Student: How does a nanobody grip a patch that mixes charged carboxylates with a tyrosine ring and oily side chains? The target is a RidA family protein.

Target sequence: MTIEYFAESNPATRTLPRSLATKAGDLVFVSGQVARGEDGGIISGGIEAHTRQTLENVAYVLALAGCTLADVVKTTVWLEDARDFEAFNRVYGEFFRDNKPSRSTLQAKNMVGTKIEIEAIAYKP

Starting nanobody: QLQLVESGGGLVQAGGSMRLSCAASRNIANFLVGWHRQAPGKQRELVAKIIGDLPIYADSVKGRFTISRDNTKNTVYLQMNSLKVEDTAVYYCAARNPATDLRYWGQGTQVTVSS

In silico complex, binder last:
């Protein structure tokens, strides 16, 4: 079995000791994405803006591996503020309308100034 | 390198429809593709984009504009319905390669909506 490694290309993250994603057979593992905008910095705004940007970033990484959000089978979500859970779910549901992945959602202090981090596992046979 | 060429712009009456096309010089199936616009005296703003199969729209155009693409023709489309005077702008096609994170722009096409 050959594992494909997809390198970070964003200047903010390209020196970190991690891959942007890995592909092992039919499974694609997306490193935790945060609310980075096109300039590489964390965007301003609340949890709704951060959730949208983070899920867009997950979708962008999945495209590199030939996948879409429809291929996602599992997400893990870290929220800094548990009070954001309802607003987070409202936006999250816009991105996962059908065939919703299994999910863990936790409150945690993220390593950068983002309100949310999401990692994903996709399956595409 | 990637070249993007927009077409389909012009003059249209308010309430009318218009379809913009963006032809790419190579395969862009894996690219994030989209449309931005810049009205006189304003900053360039996102109109619509596609990430994989996920279309995303600015609030100001939701329900009126539809972004699509035909990967066999390396072409991205913007169908604009129920046009308003405030939609008047130069419309730019954009593509972003996830493998390199490089972003490419077309030269723009003018859309003018008259009352």
């Amino acid at each position: 079995m050959t594992i494909e490694y997809f390198a970070e290309s964003n200047p903010a993250t390209r020196t970190l000791p991690r891959s942007l994603a890995t592909k092992a057979g039919d499974l694609v593992f997306v490193s935790g994405q945060v609310a980075r905008g096109e300039d590489g910095g964390i965007i301003s705004g609340g949890i709704e803006a951060h959730t949208r940007q983070t899920l867009e970033n997950v979708a962008y990484v999945l495209a590199l591996a030939g996948c879409t959000l429809a291929d996602v089978v599992k997400t893990t979500v870290w929220l800094e503020d548990a009070r954001d859970f309802e607003a987070f779910n409202r936006v999250y549901g816009e991105f996962f309308r059908d065939n919703k992945p299994s999910r863990s959602t936790l409150q945690a202090k993220n390593m950068v100034g983002t309100k949310i981090e999401i990692e994903a596992i996709a399956y595409k046979p | 390198q990637l070249q993007l060429v927009e077409s389909g712009g012009g003059l249209v009456q308010a309430g009318g429809s218009m379809r913009l096309s963006c032809a790419a010089s190579r395969n862009i199936a894996n690219f994030l593709v989209g449309w931005h616009r810049q009205a006189p005296g304003k900053q360039r703003e996102l109109v619509a984009k596609i990430i994989g199969d996920l279309p995303i729209y600015a609030d100001s155009v939701k329900g009126r504009f539809t972004i699509s693409r035909d990967n066999t023709k390396n072409t991205v489309y913007l169908q604009m319905n129920s046009l308003k005077v405030e939609d008047t702008a130069v419309y730019y096609c954009a593509a972003r390669n996830p493998a390199t994170d490089l972003r490419y722009w077309g030269q723009g096409t003018q859309v003018t909506v008259s009352s």

Tutor: It has to accommodate both chemistries. The target's Glu56, Ala59, Tyr60, Leu64 and Phe95 lie on helices, and its Glu38 in a loop. Numbering is sequential along each chain, not by an antibody scheme, and residues are the nanobody's unless assigned to the target. All structures and outcomes here are computed predictions, unconfirmed by experiment. The reference is the best design so far.

Student: In CDR3, Asn97 makes a backbone hydrogen bond with target Tyr60. Does Asn97Phe retain less predicted affinity than the reference?

Tutor: Yes, far less. No reliable binding arrangement emerges. Asparagine may support a loop shape that a bulky hydrophobic residue disrupts.

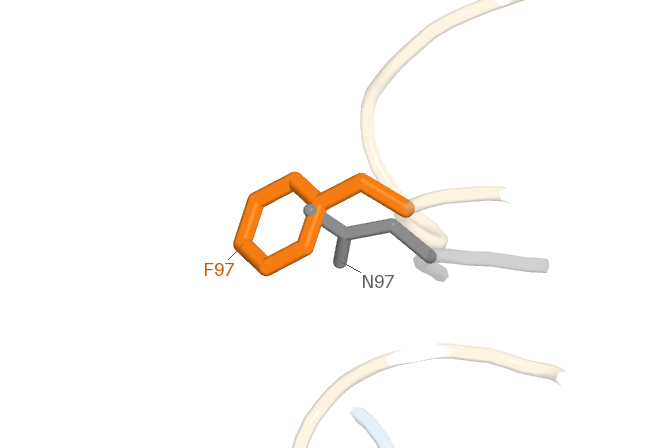
Asn97Phe, with the old side chain gray and the new orange; target residues, otherwise blue, are too distant to appear. The close-ups each come from a single predicted structure, whose polar contacts are dashed; some don't hold up in repeat predictions, and the text doesn't count them.

Student: Arg103, also in CDR3, forms a salt bridge with target Glu38. How does Arg103Trp fare?

Tutor: Worse, in the prediction. Tryptophan rests against that glutamate but cannot pair with its charge, and Arg96 loses its hold on target Tyr60. Both losses probably contribute.

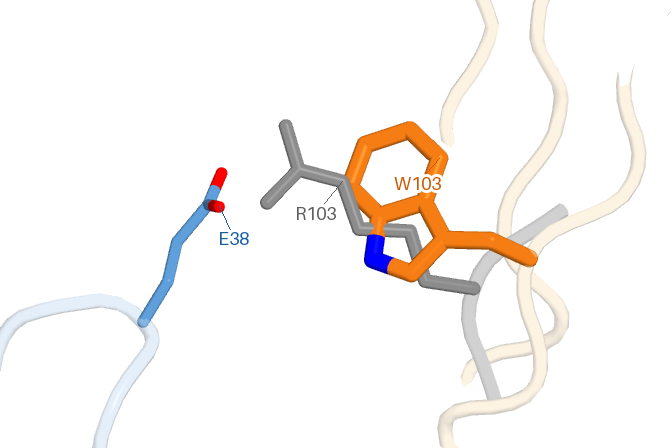
Arg103Trp beside target Glu38.

Student: Arg96 in CDR3 lies against target Glu38 and Tyr60, making a salt bridge and a hydrogen bond respectively. Does Arg96Leu strengthen or weaken the complex?

Tutor: It greatly weakens the modelled complex, leaving the nanobody's placement uncertain. Leucine presumably lacks the reach and polar tip to span both partners.

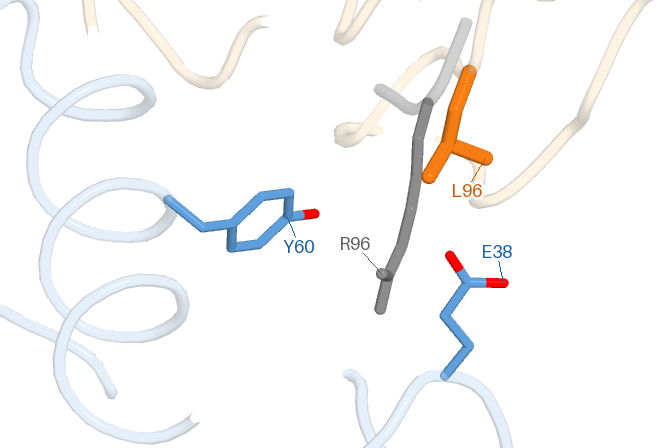
Arg96Leu with target Glu38 and Tyr60.

Student: Pro98 in CDR3 sits against target Tyr60 and Leu64. Is Pro98His a weaker or stronger partner?

Tutor: Weaker, by prediction. Histidine keeps both contacts and adds a backbone hydrogen bond with the tyrosine, but Arg96 and Asp101 lose their bonds to it. The larger ring may unsettle its neighbours.

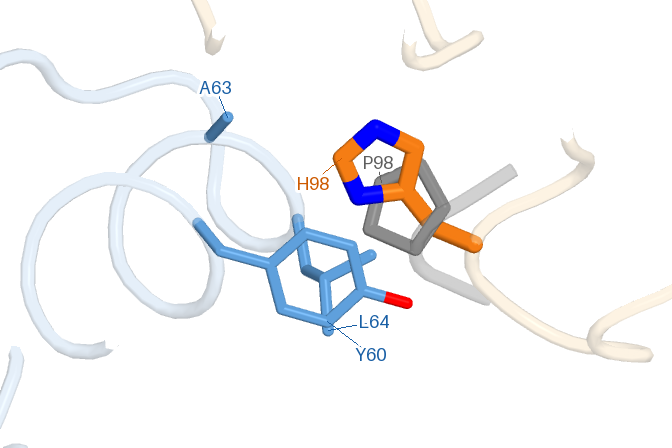
Pro98His with target Tyr60, Ala63 and Leu64.

Student: Lys49 in CDR2 makes a salt bridge with target Glu56. Does Lys49His retain less affinity?

Tutor: Yes, much less is predicted, with no dependable docking. Histidine is shorter and mostly neutral, so it probably cannot sustain the charge pair.

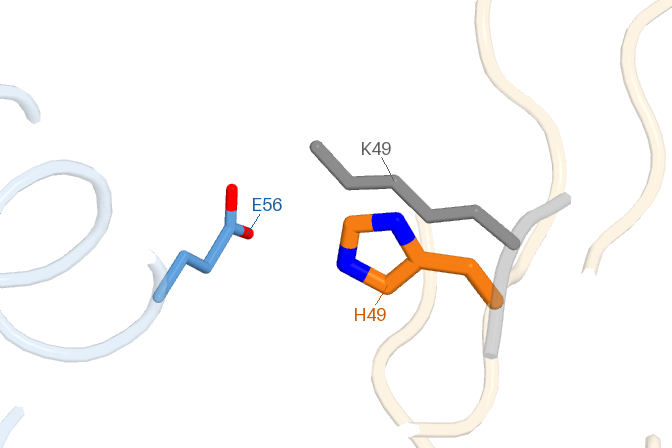
Lys49His beside target Glu56.

Student: Ala99 in CDR3 only grazes target Ser9 and Leu64. How does Ala99Asn compare with the reference?

Tutor: It is predicted to fare worse. Asparagine adds no firmer contact, while Arg96 and Asp101 lose their hydrogen bonds to target Tyr60, and Lys62 approaches the similarly charged target Arg52. The cost seems indirect.

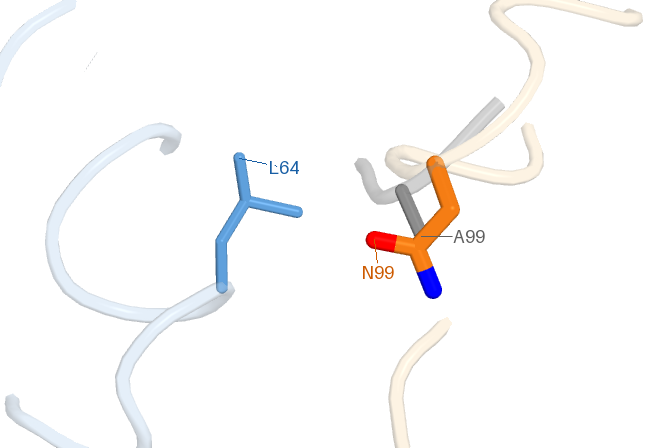
Ala99Asn near target Leu64.

Student: Pro55 in CDR2 has no consistent contact with the target. Does Pro55Leu strengthen or weaken the complex?

Tutor: It strengthens the predicted complex and joins the reference. Leucine makes no lasting contact either, but neighbouring Leu54 now meets target Glu56. Asp53 leaves target Thr68, and Arg96 loses its hydrogen bond to target Tyr60. Removing proline may relax the loop, though the contacts do not clearly explain the gain.

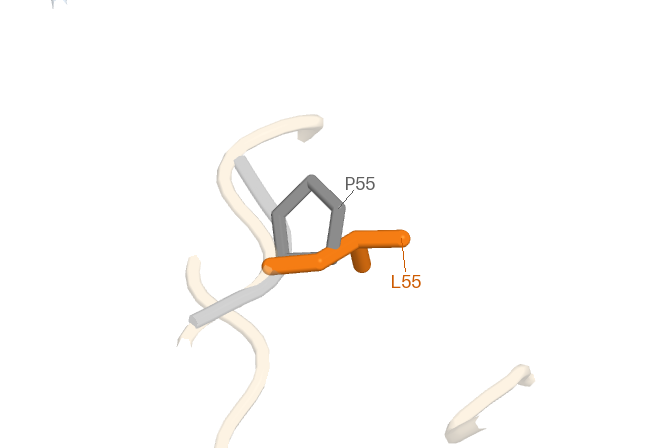
Pro55Leu, with no target residue near enough to draw.

Student: Leu32 in CDR1 leans on target Tyr60. Is Leu32Asp a weaker or stronger partner?

Tutor: Far weaker, the prediction suggests, with no settled binding mode. Short aspartate probably brings charge near the ring while offering little hydrocarbon to cover it.

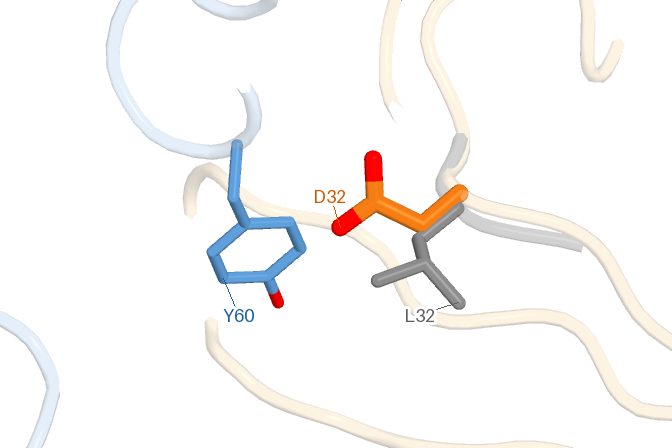
Leu32Asp overlaid on the reference's pose, beside target Tyr60.

Student: In the current reference, Arg103 lies against target Glu38. Does Arg103Pro retain less affinity?

Tutor: Yes, far less, as computed. Proline makes no stable contact with the target. It lacks arginine's reach and charge, and may also distort CDR3.

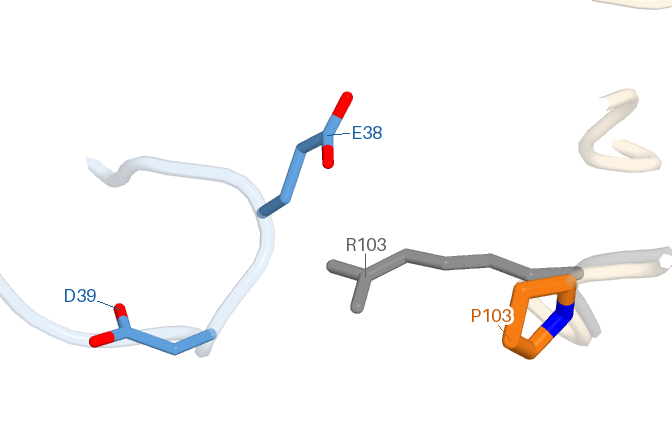
Arg103Pro with target Glu38 and Asp39.

Student: Back at Leu32, against target Tyr60, how does Leu32Ile fare?

Tutor: Much worse in the prediction, which finds no convincing placement. The two residues are similarly oily, so shape is the likely cause: isoleucine branches right beside the backbone.

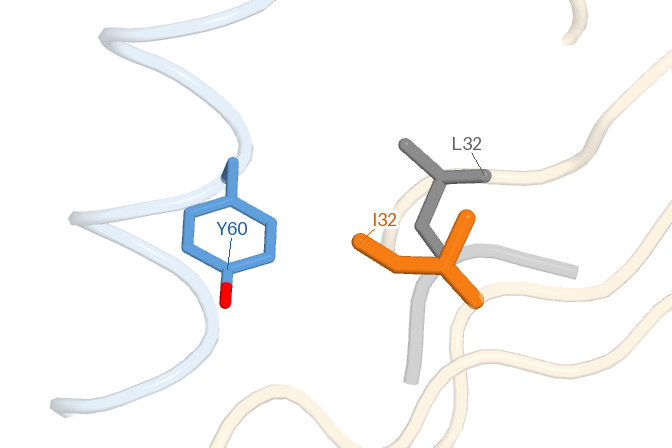
Leu32Ile beside target Tyr60.

Student: At that same contact with target Tyr60, does Leu32Glu strengthen or weaken the complex?

Tutor: It strengthens the modelled complex and is carried forward with Pro55Leu. Glutamate keeps the ring contact despite lying near negatively charged target Glu38. Arg96 regains its bond to target Tyr60, Asp53 returns to target Thr68, and Leu54 trades target Glu56 for target Leu69. Longer than aspartate and free of isoleucine's early branch, glutamate may lay its hydrocarbon stem on the ring while holding its charge farther out.

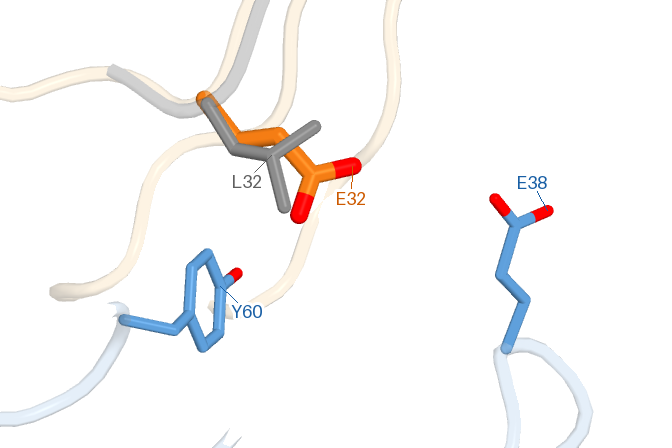
Leu32Glu with target Glu38 and Tyr60.

Student: Ile51 in CDR2 nestles among target Glu56, Ala59 and Tyr60. Is Ile51Asn a weaker or stronger partner?

Tutor: It is expected to be far weaker, and no trustworthy complex emerges. A polar amide is probably a poor filler for this central space.

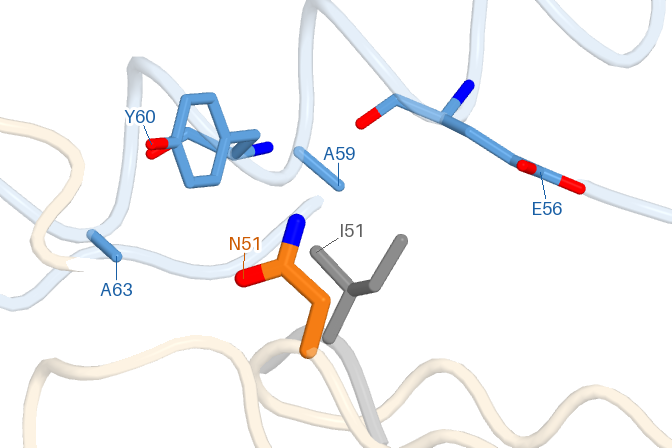
Ile51Asn overlaid on the reference's pose, with target Glu56, Ala59, Tyr60 and Ala63.

Student: Asn97 still has its backbone bond with target Tyr60. Does Asn97Ile retain less affinity?

Tutor: Yes, predicted affinity falls sharply. Isoleucine only brushes the tyrosine, Arg96 and Asp101 lose their bonds to it, and Leu54 leaves target Leu69. Both trials here suggest that asparagine helps organize CDR3.

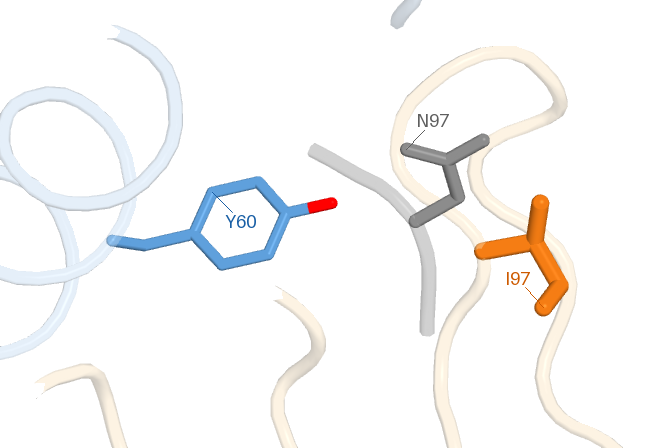
Asn97Ile near target Tyr60.

Student: Arg96 now rests on target Tyr60 and hydrogen bonds to it. How does Arg96Tyr fare?

Tutor: Far worse, with no well-defined predicted complex. Like leucine, tyrosine apparently cannot replace a long, flexible, positively charged side chain.

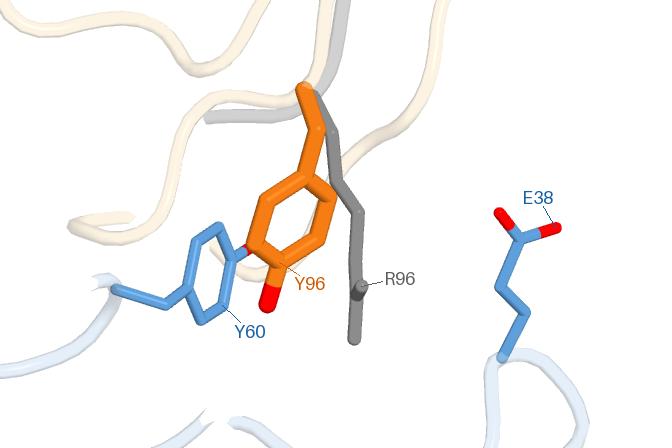
Arg96Tyr overlaid on the reference's pose, with target Glu38 and Tyr60.

Student: Asp101 in CDR3 touches target Ser9 and hydrogen bonds to target Tyr60. Does Asp101Gly strengthen or weaken the complex?

Tutor: It weakens the computed complex greatly. Glycine scarcely reaches either partner. Asp53 gains a hydrogen bond to target Thr68, and Glu32 no longer sits close to target Glu38, but losing the side chain, and perhaps loosening the loop, seems to outweigh both.

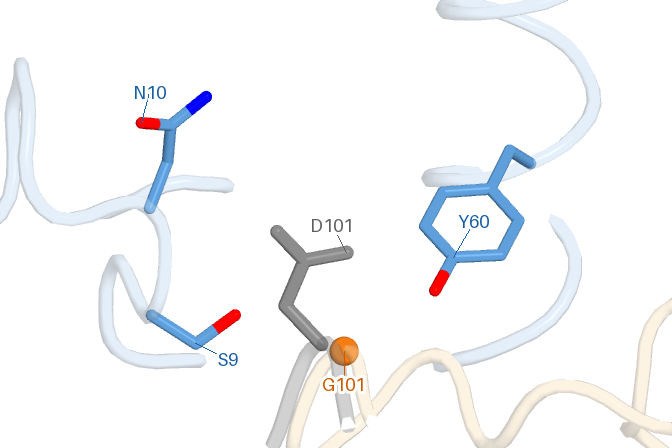
Asp101Gly with target Ser9, Asn10 and Tyr60.

Student: Starting from those same contacts with target Ser9 and Tyr60, is Asp101Asn a weaker or stronger partner?

Tutor: Stronger, by prediction, and it becomes the reference. Asparagine keeps both contacts, while Asp53 and Glu32 change as they do with glycine. The likely benefit is shedding a negative charge near an acidic surface without giving up the hydrogen bond.

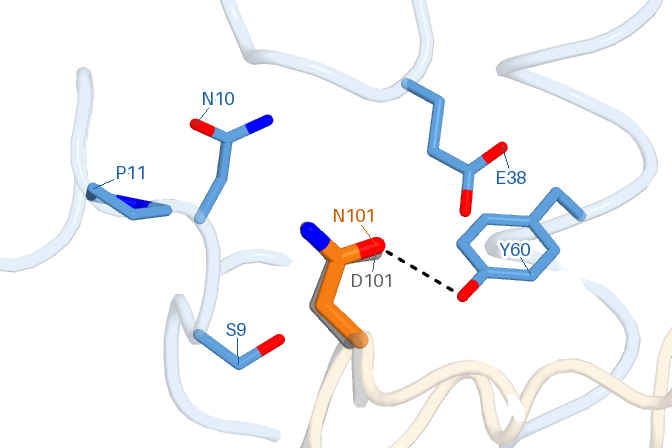
Asp101Asn with target Ser9, Asn10, Pro11, Glu38 and Tyr60.

Student: Which design is best overall?

Tutor: The one carrying the mutations Leu32Glu, Pro55Leu and Asp101Asn. It is predicted to bind far better than the start, with a confidently modelled interface.

Final nanobody: QLQLVESGGGLVQAGGSMRLSCAASRNIANFEVGWHRQAPGKQRELVAKIIGDLLIYADSVKGRFTISRDNTKNTVYLQMNSLKVEDTAVYYCAARNPATNLRYWGQGTQVTVSS

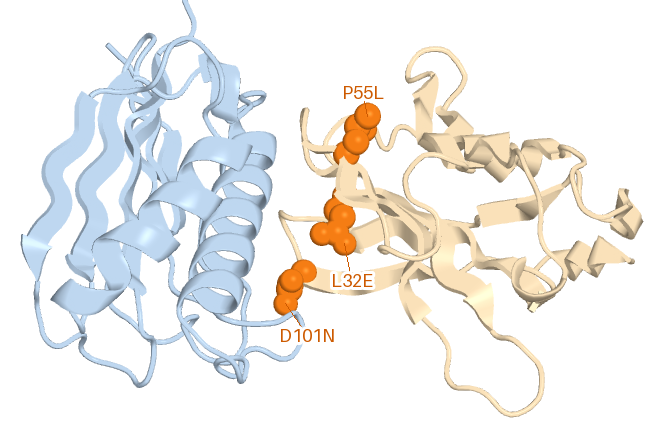
The final complex, with the target pale blue, the nanobody pale orange and the mutated side chains as orange spheres.

Student: So what does this target want from a binder?

Tutor: The predictions favor surrounding target Tyr60, with packing from Ile51, Pro98 and Glu32, hydrogen bonds from Arg96 and a neutral amide at 101, and a backbone bond from Asn97. They favor long positive side chains facing the acids: Lys49 at target Glu56, and Arg96 and Arg103 at target Glu38. Leu54 covers target Ala59, Leu69 and Phe95, though no trial tests it. Beside it, leucine is preferred to proline at 55, while small alanine beats asparagine at 99.

They argue against removing those positive charges, making 51 polar, putting bulky hydrophobic residues at 97 or histidine at 98, or stripping the side chain from 101. At 32 they favor length without early branching, so a seemingly conservative swap can cost more than a change of charge.